# Reading side-chain swaps in a minibinder against SdhE

The target is the FAD assembly factor SdhE from Alphaproteobacteria: MEPAMTADDLDTRRRAIKIRAWRRGMREMDILIGGFVDARLDNLTAAEIADLERLLDVEDQKAFSWLCGTMAPEAGYDTPLFRQIKQFHSHSGPVNV

The starting design is an 82-residue minibinder: MTAEEILEKMGPAKHYGIVVLVLLRMWAKRLERMKKDGRVSKEEVERERREQERSKRWVLSQFRAYLRKNGKEKYFDLLLNA

The predicted pose of the binder on its target:
């Protein structure tokens, strides 16, 4: 039986993600992940939130190399969520704005 | 040349260049917000500035090396001055 997920559970996870995204060990990752989270977190599905939580567990220098495109992501991390992060920076990289 | 035109000339390094520009702009915005926030001390602003300079130096050094490896180093200064 799948566990029921309430709106409160999702809100709790979102709050934790906001903290984790901006408190990386690598300042470059603060900006890249934190910027995405600030703009998109409220619009992510529960599955995307789960993928984001997994990505936040990856060592920062490794995840940075994936975002820069200097290394391919490991299997299981090249998800629709990860591609959204890359596209967010490609399309809104110089955010207007 | 515009930043977008320069990025297109970088070929496979384009995405890395976009990441670099995002970092530079977001760090600058963060520092400006801290300077305007009356609850942030001048010492905290200066510490952030120094940490950003260390990070910028590292990121730019890594990016320049990547461009050189890919025969695109001539676009490094062009992008940063665009």
């Amino acid at each position: 039986m799948e566990p029921a997920m309430t709106a409160d559970d999702l809100d709790t996870r979102r709050r934790a993600i906001k903290i984790r995204a901006w408190r990386r060990g690598m300042r470059e990752m603060d900006i890249l992940i934190g910027g995405f989270v600030d703009a998109r977190l409220d619009n992510l599905t529960a599955a995307e939130i789960a993928d984001l939580e997994r990505l936040l567990d990856v060592e920062d220098q490794k995840a940075f190399s994936w975002l820069c495109g200097t290394m391919a992501p490991e299997a299981g991390y090249d998800t629709p969520l990860f591609r959204q992060i890359k596209q967010f920076h490609s399309h809104s990289g110089p955010v207007n704005v | 040349m515009t930043a977008e035109e320069i990025l297109e000339k970088m070929g496979p390094a384009k995405h890395y260049g976009i990441v670099v520009l995002v970092l530079l702009r977001m760090w600058a915005k963060r520092l400006e917000r801290m300077k305007k926030d009356g609850r942030v001390s001048k010492e905290e602003v200066e510490r952030e500035r120094r940490e950003q300079e260390r990070s910028k130096r590292w990121v730019l050094s890594q990016f320049r090396a990547y461009l050189r490896k890919n025969g695109k180093e001539k676009y490094f200064d062009l992008l940063l001055n665009a």

The binder's second helix lies across a largely nonpolar surface formed by target Ile31, Leu32, Phe64 and Cys68, with target His89 and Ser90 alongside. Its third helix meets target Met26, Arg27 and Glu28. All structures and binding effects here are computed, not measured, and may be mistaken.

Each step is compared with the baseline, the best design so far.

## 1. Leu23→Arg and Arg25→Tyr

With Leu23→Arg and Arg25→Tyr, the modelled interaction gets much weaker. In the baseline, binder Leu23 rests against target Glu28, Ile31 and Leu32, and binder Arg25 against target Pro94. The variant cannot be placed reliably. Burying a charge at position 23 is a plausible cause, but the swaps are not tested separately.

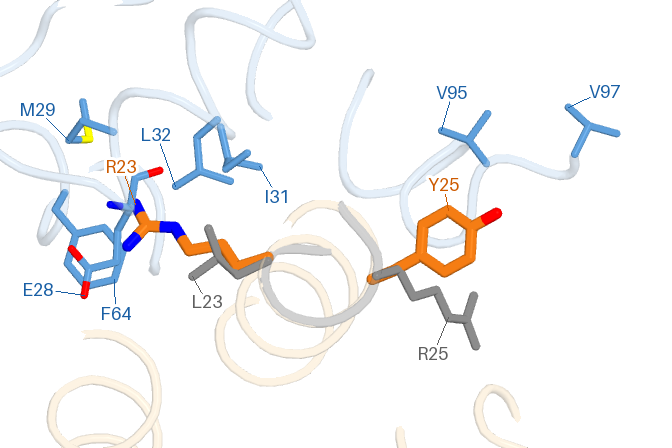
Leu23→Arg and Arg25→Tyr laid onto the baseline pose, with old side chains gray, new ones orange, and target residues including Glu28, Ile31 and Leu32 blue. The close-ups each come from a single predicted structure, whose polar contacts are dashed; the text goes by what most predictions agree on, which may be fewer bonds.

## 2. Tyr16→Ile and Val22→Glu

Pairing Tyr16→Ile with Val22→Glu is expected to reduce affinity sharply. Binder Tyr16 originally covers target Cys68 and Thr70, while binder Val22 meets target His89. No dependable pose emerges afterward, so the lost ring, the added charge or both could be responsible.

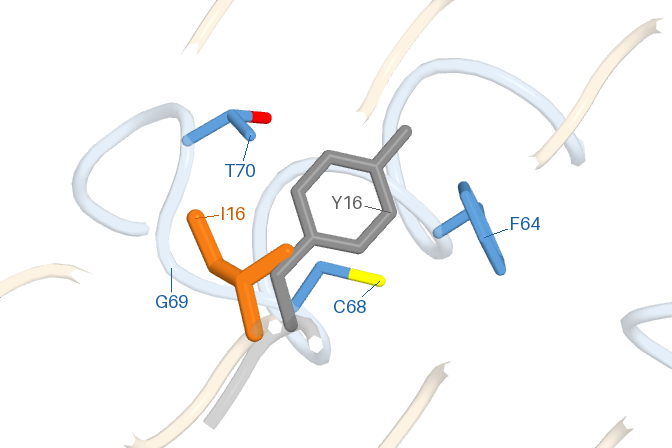
Tyr16→Ile beside target Phe64, Cys68 and Thr70.

## 3. His15→Gln

His15→Gln far outperforms the baseline in silico and is carried forward. The histidine only grazes target Cys68 and Lys86, whereas glutamine settles against Cys68 and hydrogen bonds to the backbone of target Leu67. Its flexible arm probably brings the amide to a partner that the rigid ring misses.

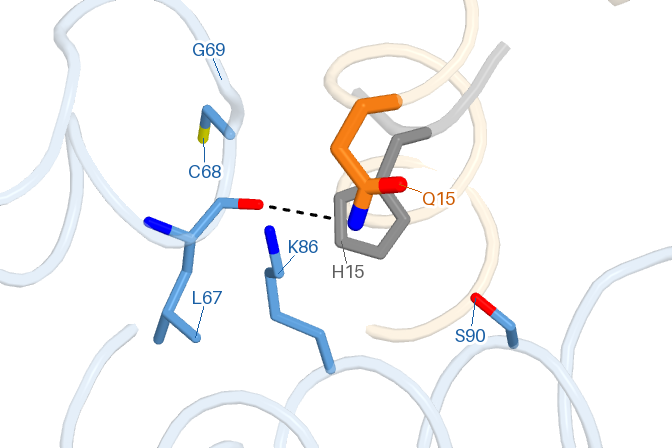
His15→Gln among target Leu67, Cys68 and Lys86.

## 4. Gln15→Asn

Gln15→Asn weakens the modelled interaction. The hydrogen bond to target Leu67 disappears, leaving only glancing contact with target Leu67, Cys68 and Ser90. Asparagine carries the same amide on an arm one carbon shorter, which suggests that reach matters here.

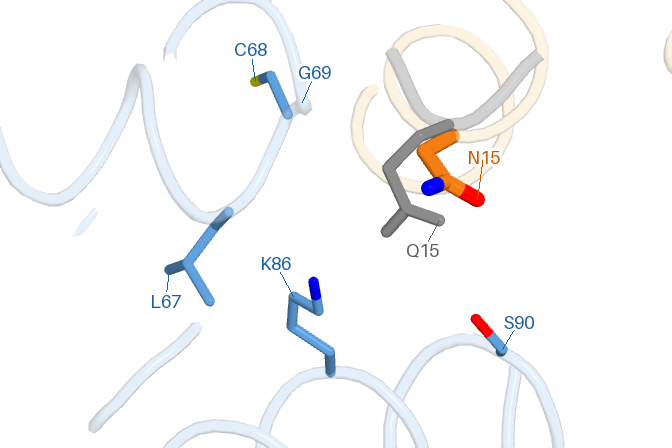
Gln15→Asn near target Leu67, Cys68 and Ser90.

## 5. Leu7→Phe and Glu51→Ser

The variant with Leu7→Phe and Glu51→Ser underperforms in silico. Binder position 7 gains contact with target Pro94, and the serine keeps the glutamate's contact with target Arg27 while adding a hydrogen bond. These gains do not explain the decline, though removing a negative charge near the arginine may contribute.

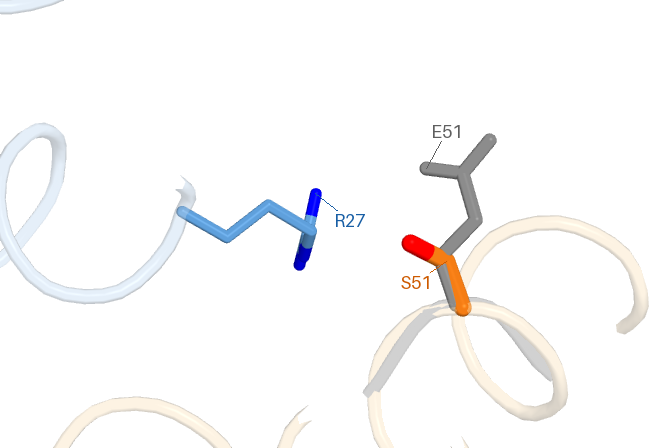
Glu51→Ser next to target Arg27.

## 6. Tyr16→Leu

After Tyr16→Leu, the modelled interaction is far weaker. Leucine keeps the packing and the backbone hydrogen bond with target Cys68 but misses target Thr70. Binder Val59 also parts from target Glu28. A broad, flat ring seems to span this patch better than a branched aliphatic side chain.

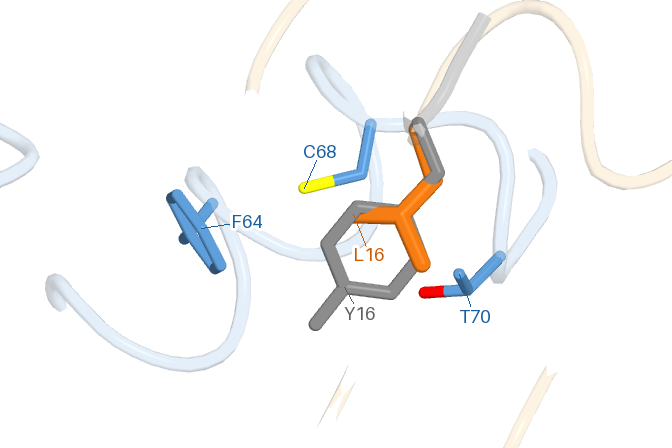
Tyr16→Leu with target Phe64, Cys68 and Thr70.

## 7. Ile18→Met

Ile18→Met leaves predicted affinity about the same, so the baseline stands. Isoleucine only brushes target His89 and Ser90, while methionine lies against Ser90. Meanwhile binder Val19 loses contact with target Phe64, and the two changes may offset each other.

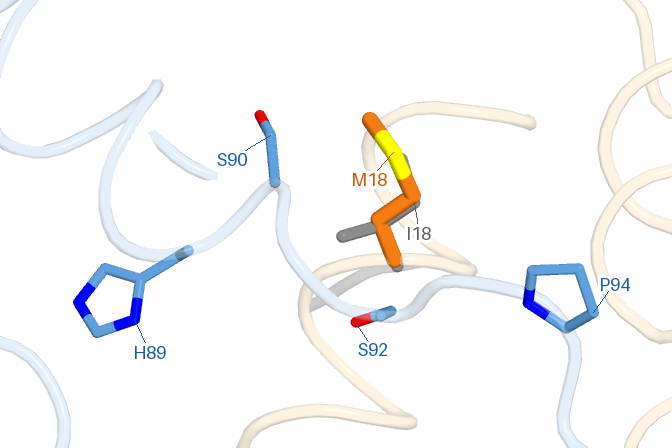
Ile18→Met near target His89, Ser90 and Pro94.

## 8. Ile18→Pro

Ile18→Pro is expected to reduce affinity. Proline also meets target Ser90, but binder Val19 and Leu23 lose target Phe64, and binder Glu51 loses target Arg27. Proline lacks the backbone NH that a helix uses for hydrogen bonding, so distortion of the second helix could explain these scattered losses.

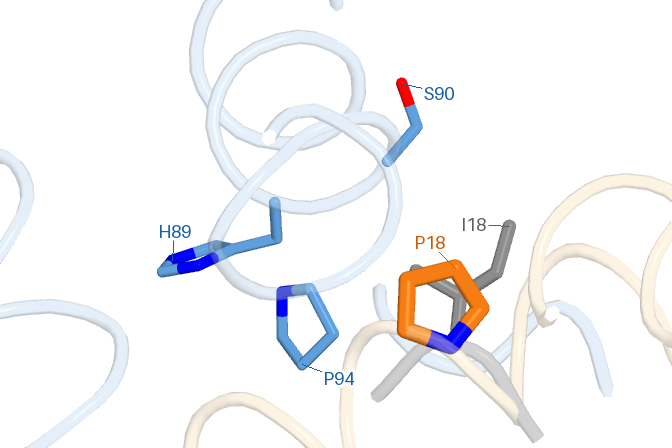
Ile18→Pro beside target His89, Ser90 and Pro94.

## 9. Val59→Lys

Val59→Lys underperforms heavily in silico. Valine simply sits against target Glu28, whereas lysine adds a salt bridge to it and reaches target Phe64. However, binder Trp58 loses its hold on target Met26, Glu28 and Phe64. The longer side chain apparently displaces a neighbor worth more than the new charge pair.

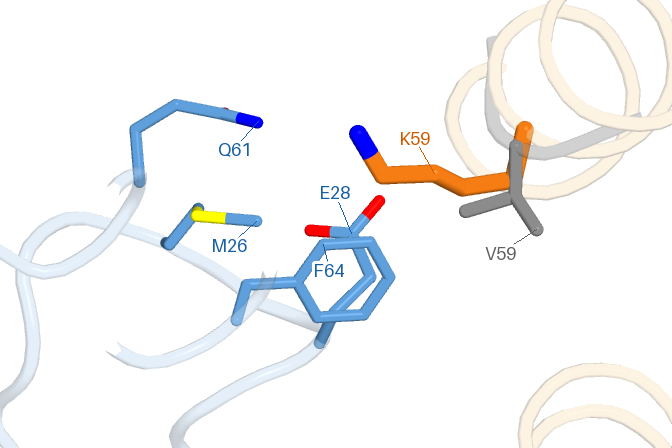
Val59→Lys among target Met26, Glu28 and Phe64.

## 10. Leu23→Phe

The modelled interaction gets much weaker with Leu23→Phe. Both side chains touch target Glu28, Ile31, Leu32 and Phe64. Elsewhere, binder Val19 loses target Phe64 and binder Gln15 gains a hydrogen bond to target Ser90. These shifts hardly account for so large a drop; the ring may fit poorly in a space suited to leucine.

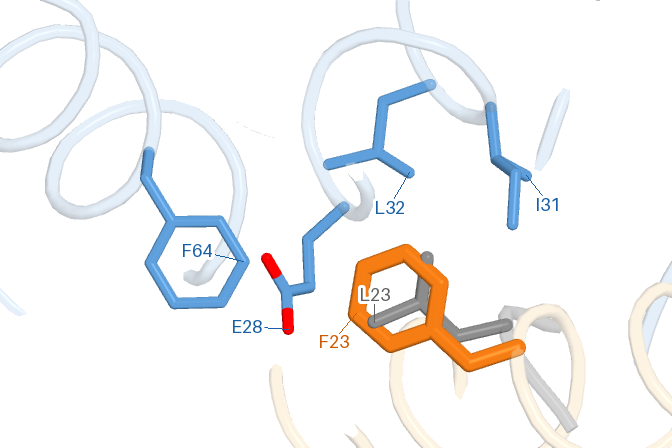
Leu23→Phe with target Glu28, Ile31, Leu32 and Phe64.

## 11. Leu7→Phe and Glu51→Ile

Together, Leu7→Phe and Glu51→Ile are expected to reduce affinity greatly. The phenylalanine finds no lasting partner, the isoleucine stays against target Arg27, and binder Trp58 loses target Phe64. Step 5 differs only in having serine at position 51 and suffers less, suggesting that a polar group is preferable beside the arginine.

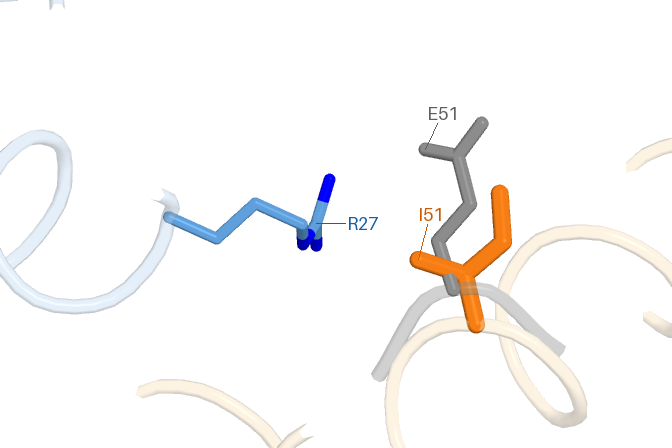
Glu51→Ile beside target Arg27.

## 12. Glu48→Ala

In silico, Glu48→Ala underperforms the baseline. The glutamate forms a salt bridge with target Arg27, and alanine offers no stable contact in its place. Binder Arg30 no longer sits close to that arginine, but any relief of repulsion seems too small to repay the lost bridge.

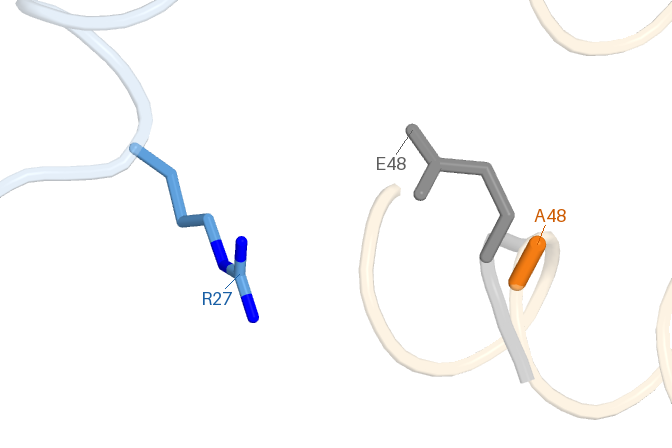
Glu48→Ala near target Arg27.

## 13. Val59→Tyr

Val59→Tyr makes the modelled interaction much weaker. Tyrosine keeps valine's contact with target Glu28, hydrogen bonds to it and reaches target Phe64. Yet binder Trp58 loses target Met26 and Glu28, and binder Glu51 loses target Arg27. As with lysine, extra bulk here appears to crowd out the tryptophan.

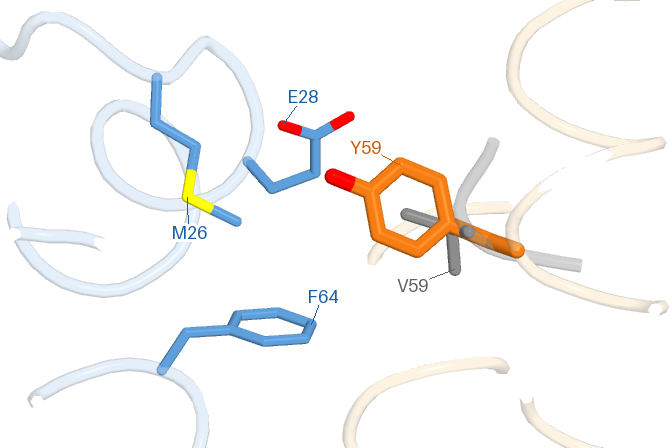
Val59→Tyr among target Met26, Glu28 and Phe64.

## 14. Ala3→Met

Ala3→Met performs on a par with the baseline in silico and is not kept. Alanine has no consistent partner, while methionine reaches target Pro94 and binder Arg25 picks up target Gly93. Extra contact with this stretch near the target's C-terminus seems to be worth little.

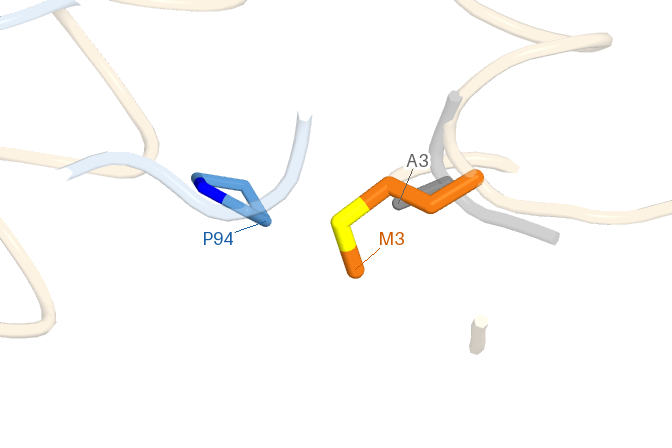
Ala3→Met next to target Pro94.

## 15. Tyr16→Phe and Ile18→His

Tyr16→Phe with Ile18→His is expected to enhance affinity, and both join Gln15 in the baseline. Phenylalanine preserves the contacts with target Cys68 and Thr70, so the hydroxyl looks dispensable. Histidine, in place of the loosely engaged isoleucine, rests on target Ser90 and hydrogen bonds to its backbone.

Binder Gln15 also gains a hydrogen bond to the backbone of target Trp66, while binder Leu23 loses target Phe64. The new bonds may help, but neither swap can be credited alone.

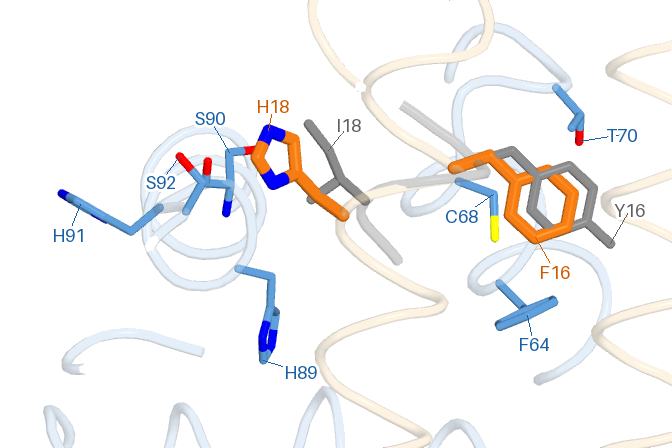
Tyr16→Phe and Ile18→His with target Cys68, Thr70, His89 and Ser90.

## 16. Trp27→Leu and Trp58→Asp

Combining Trp27→Leu and Trp58→Asp weakens the modelled interaction. Binder position 27 keeps target Ile31 but trades target Glu28 for Arg27. At position 58, a ring covering target Met26, Glu28 and Phe64 gives way to a negative charge near Glu28. Lost packing and repulsion may both count, even though binder Leu23 and Val59 now touch target Phe64.

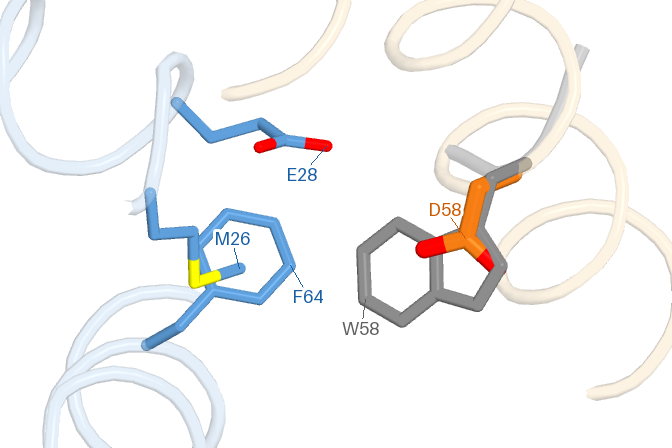
Trp58→Asp near target Met26, Glu28 and Phe64.

## 17. Val19→Ile

With Val19→Ile, predicted affinity is essentially unchanged, and valine stays. Isoleucine retains target Leu32 and Cys68 and adds target His89. That gain is perhaps cancelled by the loss of hydrogen bonds from binder Gln15 to target Trp66 and from binder His18 to target Ser90.

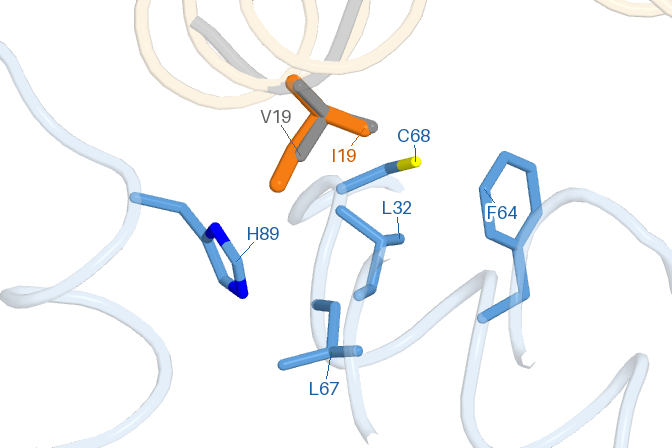
Val19→Ile among target Leu32, Cys68 and His89.

## 18. Gln15→Val

Gln15→Val underperforms in silico. Valine still touches target Cys68, but its side chain cannot replace glutamine's hydrogen bonds to the backbone of target Trp66 and Leu67. Taken with histidine and asparagine, this points to a need for both a polar tip and flexible reach.

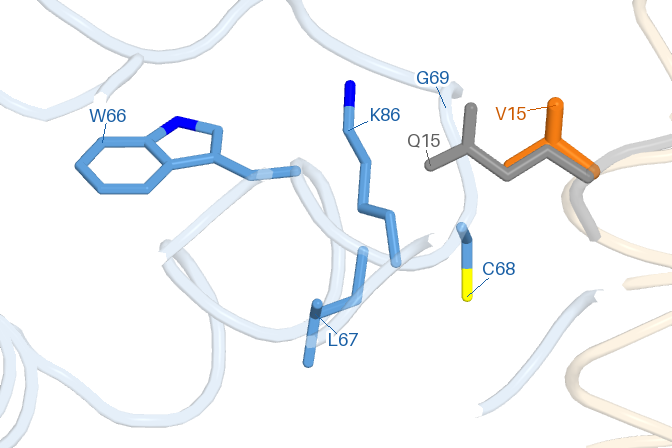
Gln15→Val beside target Trp66, Leu67 and Cys68.

## 19. Val22→Phe

Val22→Phe strengthens the modelled interaction and is kept. Valine meets only target His89, whereas phenylalanine also reaches target Ile31, Leu32 and Phe88, probably filling a nonpolar hollow. Binder Gln15 gives up its bond to target Trp66 but keeps the one to target Leu67 and now touches target Lys86.

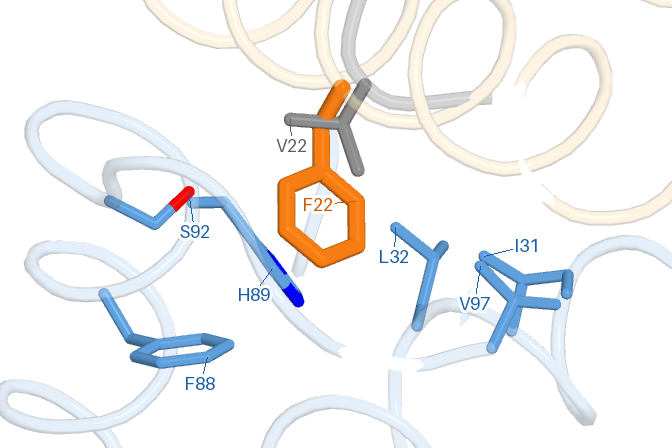
Val22→Phe among target Ile31, Leu32, Phe88 and His89.

## The resulting design

The best design carries His15→Gln, Tyr16→Phe, Ile18→His and Val22→Phe, all on the second helix. It far outperforms the start in silico, and its interface is predicted with confidence.

Its sequence is: MTAEEILEKMGPAKQFGHVVLFLLRMWAKRLERMKKDGRVSKEEVERERREQERSKRWVLSQFRAYLRKNGKEKYFDLLLNA

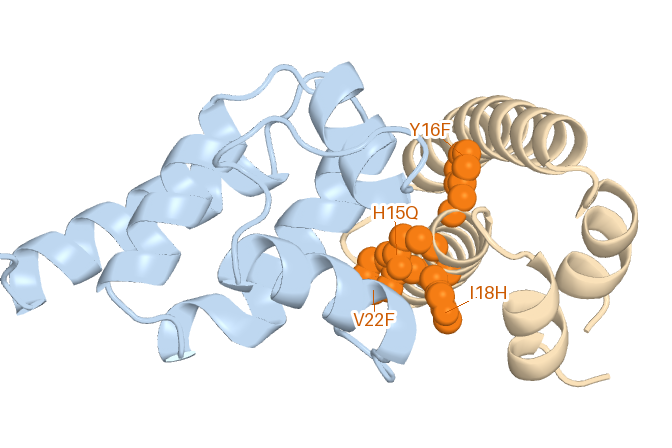
The whole final complex, with the target pale blue, the binder pale orange and the side chains that differ from the start as orange spheres.

## What SdhE wants from a binder

The predictions favor a closely fitted nonpolar face on the second helix. This means an aromatic ring at binder position 16 over target Cys68 and Thr70, and phenylalanine at 22 against target Ile31, Leu32, Phe88 and His89. Leucine suits position 23, while 19 accepts valine or isoleucine.

Beside that face, they favor polar side chains that reach the target's backbone. Binder Gln15 is the clearest case, while binder His18 is supported only in combination with Phe16.

On the third helix, the preferred arrangement keeps binder Trp58 across target Met26, Glu28 and Phe64, with a small neighbor such as valine at 59. Target Arg27 is best met by glutamate at binder position 48 and probably at 51.

The predictions disfavor short side chains at binder position 15, aliphatic ones at 16, proline at 18, a ring or probably a charge at 23, and bulk at 59. Even a new salt bridge or hydrogen bond can come with lower predicted affinity when established packing is lost.